# A helical minibinder against a bacterial carbonic anhydrase

The starting design is a 68-residue minibinder that lays two helices against a bacterial carbonic anhydrase.

Target sequence: MGFCTVIDCMDGRVQRSVLEYMTARFGVPYVDTVTAPGPNGILSRRDDAAALQAILRCVDVSIRKHNTVGVAVVGHYDCGGNPGDRSHQDADTREAVRYLREKYPHMVVIGLWVDASQNVEELEIESVSLTALDRRP

Starting design: SMTPSEELAEYIEHGARQVLEMLEEVEADPGGKFAKAKLRLSIEQLEILARNMIELRELIREEREAAQ

Folding the sequences together gives this model.
């Protein structure tokens, strides 16, 4: 088991800390990196088909070709591609994670926040409980 | 072409193989650099597999009803 996948902003300020977080978090030496300007916004709004498909094509190759063990979506401070405060960034990251979990129901998908001091935080993201799933008709 | 239930079943099989491989790696090197992360990830993947199995039962039911 050697790979995980990160969907990260092209902003160079956050890439080293994210790569370090990803290898430790997923227990693998290699990180397939998919970048775009403000990718959490692209995945959340999904109103730019060309940008969305560019990200998804890379993610699909990463998952299928490298059998990656997990996926992360990154939001960060002072993001030019997705301007907004932390609350805005986190909301887009949560929606991006929800969307990716729906598309890849077998994958561990997490959301990350990177602050101005390069601290990486993993977001708490609500998931459907096993009990709730059992009540299905 | 695969049905939705057949596709999900393939994902479940893939996930189970990943869990097994991660746990075998931990067993072979329990003090290794990544052992704790692999254990956490194995637990997370098992929770996802359990949810996938519940969804699989629902898809099979829906497909059976649609075929009637």
């Amino acid at each position: 088991m050697g790979f995980c996948t990160v969907i990260d902003c092209m902003d160079g300020r956050v890439q080293r800390s994210v790569l370090e977080y990803m290898t430790a978090r997923f227990g693998v030496p290699y990180v397939d990196t998919v970048t775009a300007p403000g990718p959490n916004g692209i995945l959340s709004r999904r109103d730019d088909a060309a940008a969305l498909q560019a990200i998804l094509r890379c993610v699909d190759v990463s998952i299928r070709k490298h059998n990656t063990v997990g996926v992360a979506v990154v939001g960060h401070y002072d993001c030019g591609g997705n301007p907004g405060d932390r609350s805005h960034q986190d909301a887009d990251t949560r929606e991006a994670v929800r969307y990716l979990r729906e598309k890849y129901p077998h994958m561990v998908v997490i959301g990350l926040w990177v602050d101005a001091s390069q601290n990486v935080e993993e977001l708490e993201i609500e998931s459907v409980s096993l009990t709730a799933l059992d009540r299905r008709p | 072409s695969m049905t939705p239930s057949e596709e999900l079943a393939e994902y479940i099989e893939h996930g189970a193989r990943q869990v097994l491989e991660m746990l075998e790696e931990v067993e072979a090197d329990p003090g290794g650099k990544f052992a704790k992360a692999k254990l956490r990830l194995s637990i997370e993947q098992l929770e996802i597999l359990a949810r996938n199995m519940i969804e699989l039962r629902e898809l099979i039911r829906e497909e059976r009803e649609a075929a009637q």

The binder's first helix touches the target's Met1 and the loops around Asn67 and His106. The second supplies most of the interface, running from target Pro29 past Arg25 and Val108 to Leu133 and Asp134 near the C terminus. All structures and effects on binding described here are computed, not measured.

## Along the target's loops and tail

The first candidate is His14Phe, at a first-helix histidine that rests against target Asn67. Predicted binding is about the same, so the starting design remains the baseline, the best design so far and the one each substitution is made on. The phenylalanine touches target Asn67 and His106, but the added contact brings no evident gain.

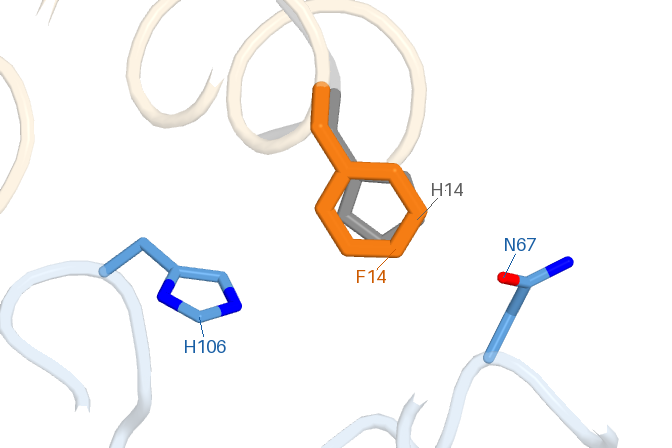
His14Phe beside target Asn67 and His106, with the old side chain gray, the new one orange and target residues blue. Only one of the repeated predictions is pictured each time, with dashes for its possible hydrogen bonds; a bond that most other predictions lack is treated as absent in the text.

On the second helix, Phe34Tyr adds a hydroxyl to a ring lying across target Gly27, Val28 and Pro29. The substitution is predicted to be harmless, though it is not kept. Tyrosine covers the same loop, and its hydroxyl appears to find no partner.

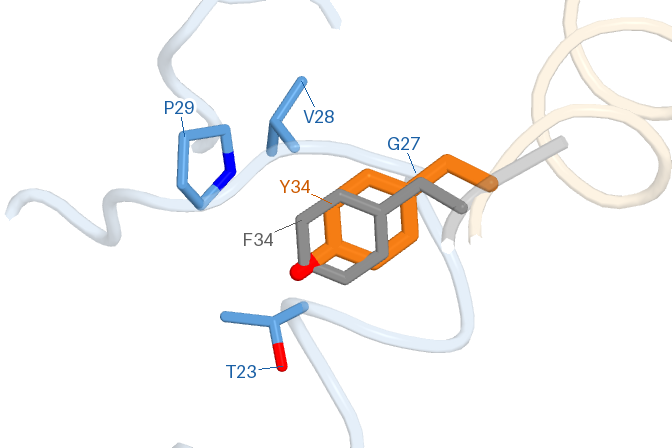
Phe34Tyr with target Thr23, Gly27, Val28 and Pro29.

Binder Glu21 only grazes target Met1, and Glu21Tyr puts an aromatic ring in its place. This candidate performs like the baseline in silico and is set aside. The ring settles on Met1, while binder Tyr11 leaves target Pro105 and binder Phe34 leaves target Pro29, so gain and losses may cancel.

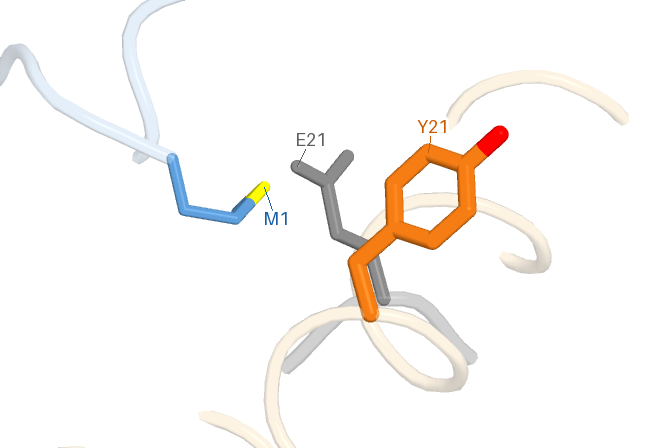
Glu21Tyr next to target Met1.

Glu58Asn shortens and neutralizes a second-helix side chain that just brushes target Arg136 and Pro137. The result is a better predicted binder and becomes the baseline. Asn58 hydrogen-bonds to the backbone of target Leu133 and Arg135 and lies against Arg135. A neutral residue that settles onto this tail probably serves better than a loosely held glutamate. Shifts on the first helix may also contribute: binder Leu8 reaches target Pro105, and binder His14 hydrogen-bonds to target Asn67 and touches His106.

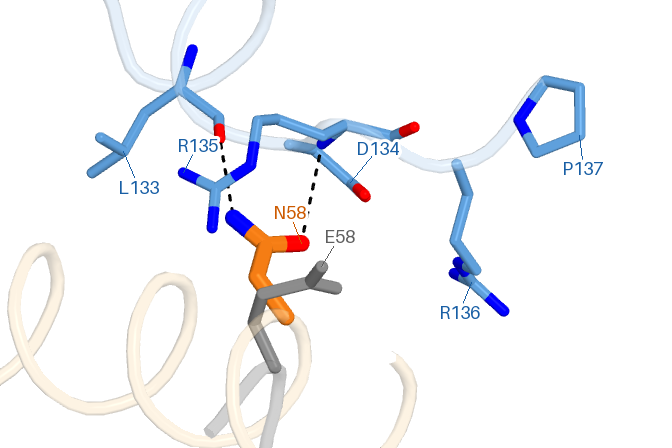
Glu58Asn along the target's tail, Leu133 to Pro137.

## Around target Pro105, Met1 and Phe26

Tyr11His places a smaller ring where the binder's tyrosine leans on target Pro105 and His106. It is expected neither to help nor to hurt, and Tyr11 stays. Histidine holds only His106, which suggests that reaching Pro105 from this position is dispensable.

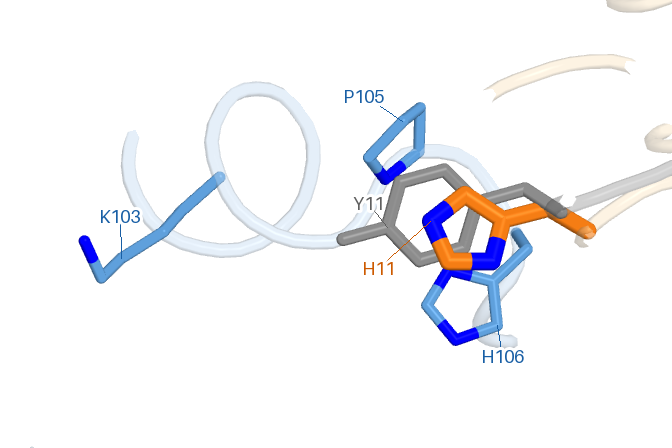
Tyr11His near target Lys103, Pro105 and His106.

Binder Asn52 hydrogen-bonds to the backbone of target Pro105, and Asn52Ser swaps its amide for a hydroxyl. By the model, this candidate is less likely to bind, so it is dropped. Serine makes no lasting target contact, and binder Leu8 and His14 lose their packing on the same loop. A proline backbone offers only a carbonyl for hydrogen bonding, and serine is probably too short to donate to it.

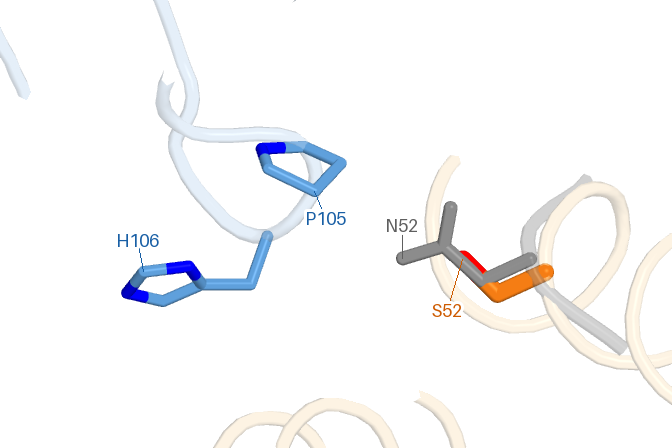
Asn52Ser facing target Pro105 and His106.

In the current baseline, binder Glu21 lies against target Met1. Glu21Gln, which removes the charge but keeps the length, leaves predicted binding essentially unchanged and is not adopted. Glutamine also rests on Met1, so the contact seems not to depend on charge.

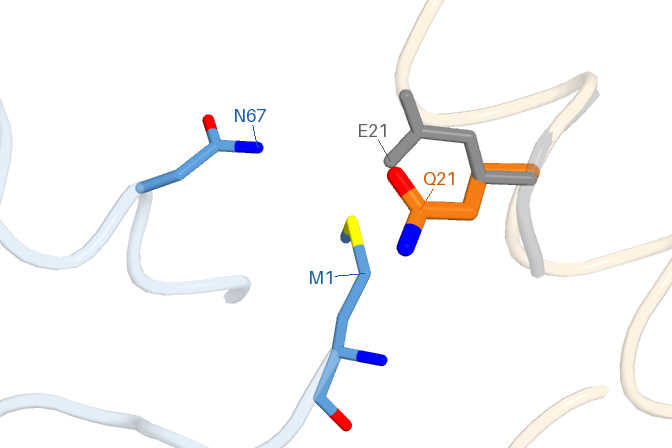
Glu21Gln with target Met1 and Asn67.

Leu41Tyr enlarges the binder residue seated on a hydrophobic patch of target Phe26, Val69 and Val108. The candidate is about as likely to bind as the baseline, by the model, and leucine is retained. Tyrosine touches the same residues, so the patch apparently accommodates a ring without rewarding it.

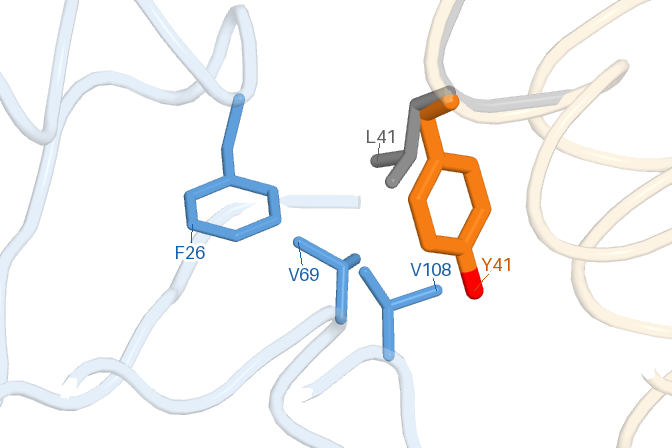
Leu41Tyr against target Phe26, Val69 and Val108.

Phe34Tyr returns, now alongside Asn58, with the phenylalanine still spanning target Gly27 to Pro29. Again it makes no real difference in silico and is left out. The contacts are unchanged, consistent with a hydroxyl that has little to do.

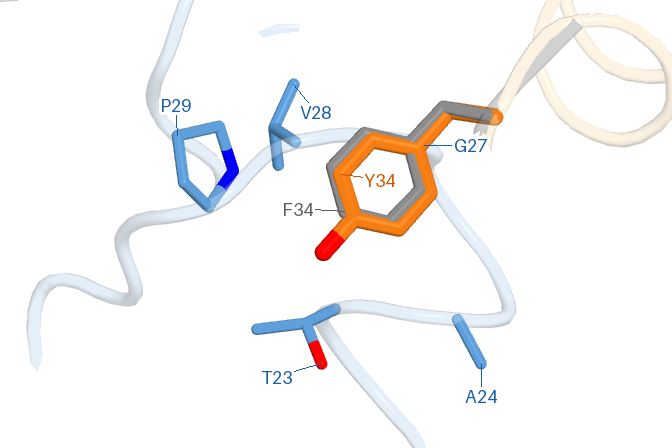
Phe34Tyr beside target Thr23, Ala24 and Gly27 to Pro29.

## Target Arg25 and the N-terminal region

Binder Glu44 forms a salt bridge with target Arg25, touches Val108 and sits near the like-charged Glu122. Glu44Asp keeps the charge on a side chain one carbon shorter. It underperforms the baseline in silico and is discarded. Aspartate preserves the salt bridge but loses Val108, suggesting that glutamate's extra methylene provides useful nonpolar contact.

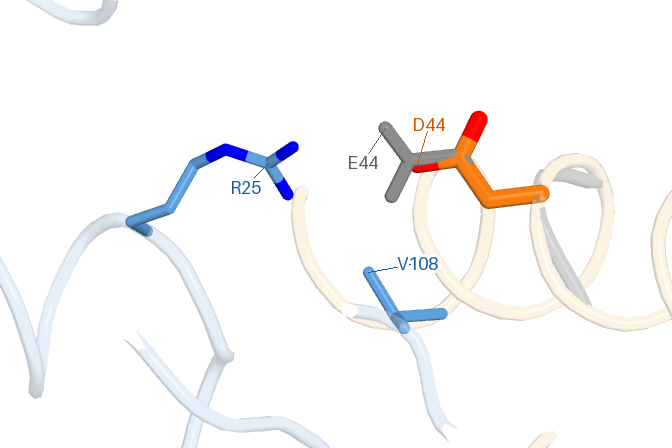
Glu44Asp with target Arg25 and Val108.

Glu25Gly removes a first-helix side chain that lies on target Met1 and hydrogen-bonds to its backbone. The removal is predicted to be harmless, and the baseline stands. Glycine has no stable contact, but binder Lys38 and Gln45 gain hydrogen bonds to the backbone of target Gly27 and His106, respectively. These may compensate, or the Met1 contact may simply be worth little.

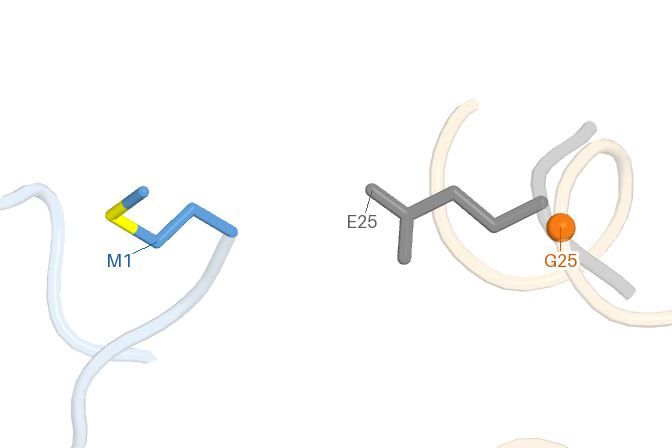
Glu25Gly near target Met1.

Glu44Leu puts a purely hydrophobic side chain where the binder's glutamate meets target Arg25 and Val108. This is a poorer predicted binder, and glutamate stays. Leucine keeps Val108 but cannot pair with Arg25, and the neighboring salt bridge from binder Arg40 to target Glu122 disappears too. Packing alone seems insufficient amid these charges.

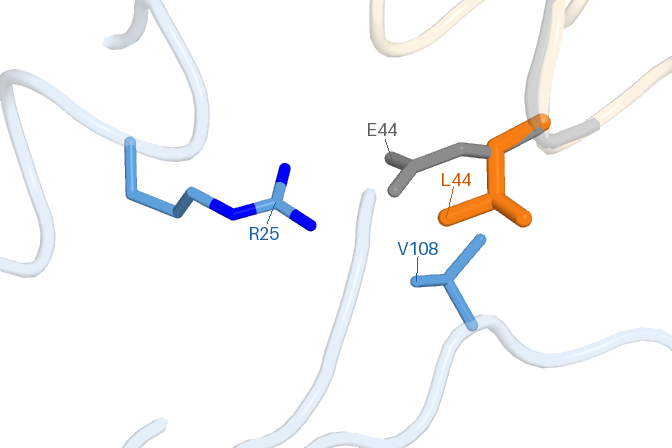
Glu44Leu beside target Arg25 and Val108.

Phe34Arg trades the binder's ring on target Gly27, Val28 and Pro29 for a long, positive side chain. The candidate matches the baseline in silico and is not carried forward. Arginine covers the same residues, presumably using its aliphatic stem and flat guanidinium group as a stand-in for the ring.

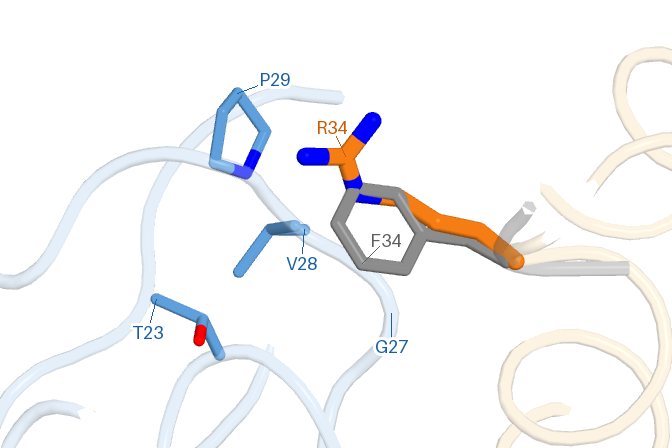
Phe34Arg with target Thr23, Gly27, Val28 and Pro29.

Glu44Lys reverses the charge of the binder glutamate that pairs with target Arg25, close to Val108 and Glu122. The reversal is expected to hurt and is rejected. Lysine touches Val108 but forms no salt bridge with Glu122, and binder Arg40 loses its contacts with both Arg25 and Glu122. Taken together, the substitutions here suggest that the position needs both negative charge and enough reach to touch Val108.

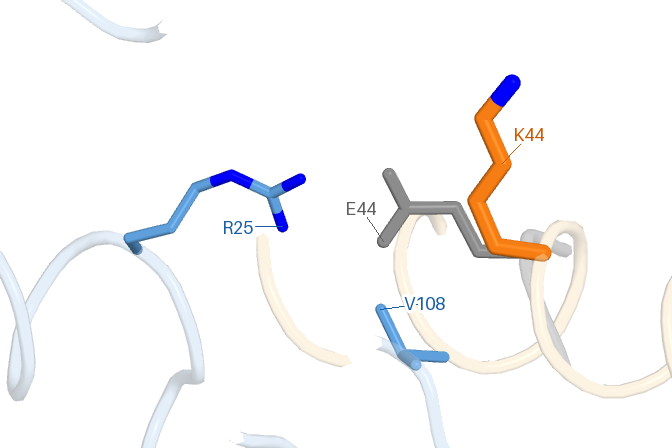
Glu44Lys facing target Arg25 and Val108.

## The edges of the interface

Asn58Tyr brings a large ring to the site where the binder's asparagine hydrogen-bonds to the backbone of target Leu133 and Arg135. Predicted binding holds about level, and Asn58 remains. Tyrosine gives up those bonds and rests on target Arg136 instead. The hydrogen bonds therefore look replaceable: what asparagine and tyrosine share, unlike the original glutamate, is neutrality and steady contact with the tail.

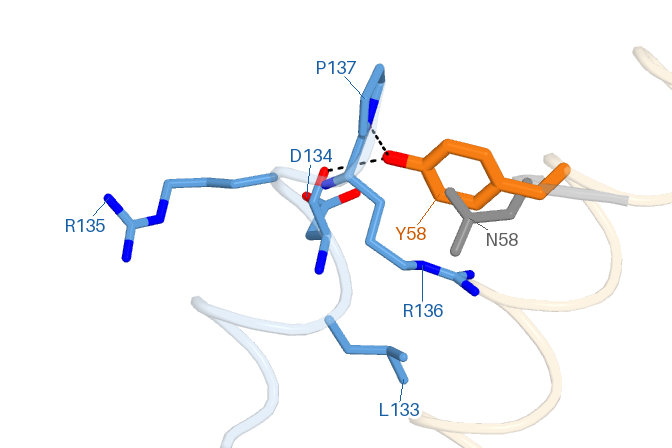
Asn58Tyr along target Leu133 to Pro137.

Near the start of the first helix, binder Leu8 touches target Pro105, and Leu8Phe makes that side chain aromatic. This candidate outperforms the baseline in silico and replaces it. Phenylalanine has the same partner, so its contacts alone do not explain the gain, though aromatic faces often stack well on proline rings. Elsewhere, binder Lys38 and Gln45 gain backbone hydrogen bonds to target Gly27 and His106. Both bonds also appear with Glu25Gly without a predicted gain, so they may not be the cause.

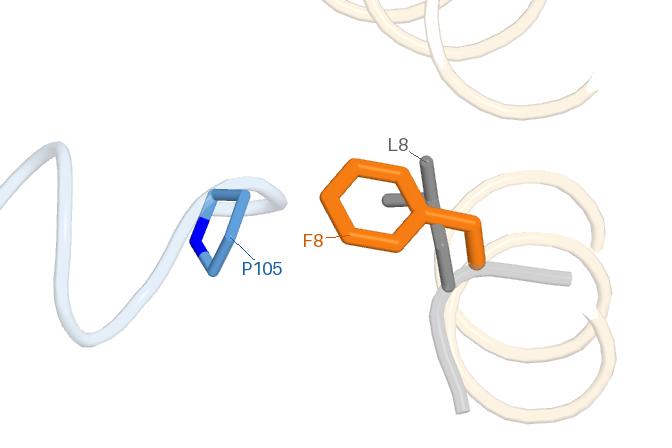
Leu8Phe next to target Pro105.

## The interface as a whole

The best design carries Glu58Asn and Leu8Phe. It is a better predicted binder than the starting design, and its interface is modelled with confidence.

Final design: SMTPSEEFAEYIEHGARQVLEMLEEVEADPGGKFAKAKLRLSIEQLEILARNMIELRNLIREEREAAQ

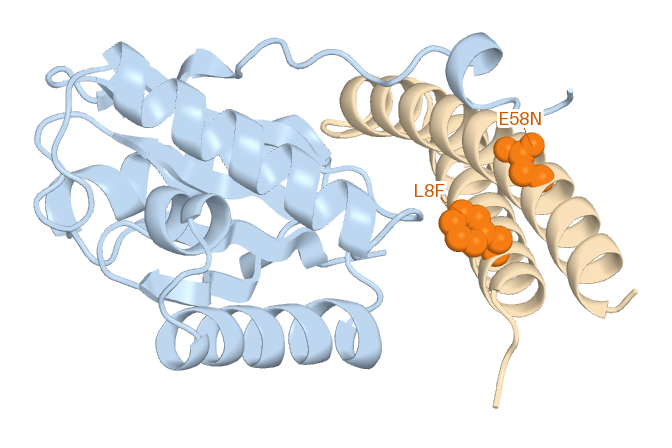
The final complex, with the target pale blue, the binder pale orange and the changed side chains, Phe8 and Asn58, as orange spheres.

The predictions favor a binder anchored through its second helix. Position 44 does best as glutamate, pairing with target Arg25 while touching Val108, and position 52 as asparagine, which reaches the backbone of target Pro105. At the edges, they favor phenylalanine over leucine at position 8, against that same proline, and a neutral residue at position 58 that engages the target's tail, either asparagine or tyrosine.

Binder positions 11, 14, 21, 25, 34 and 41 tolerate the substitutions tried, although every variant at 34 and 41 preserves the packing there, so those contacts may still matter. The predictions argue against shortening position 52 to serine, leaving glutamate at 58, and shortening Glu44 or replacing its negative charge with a hydrophobic or positive group.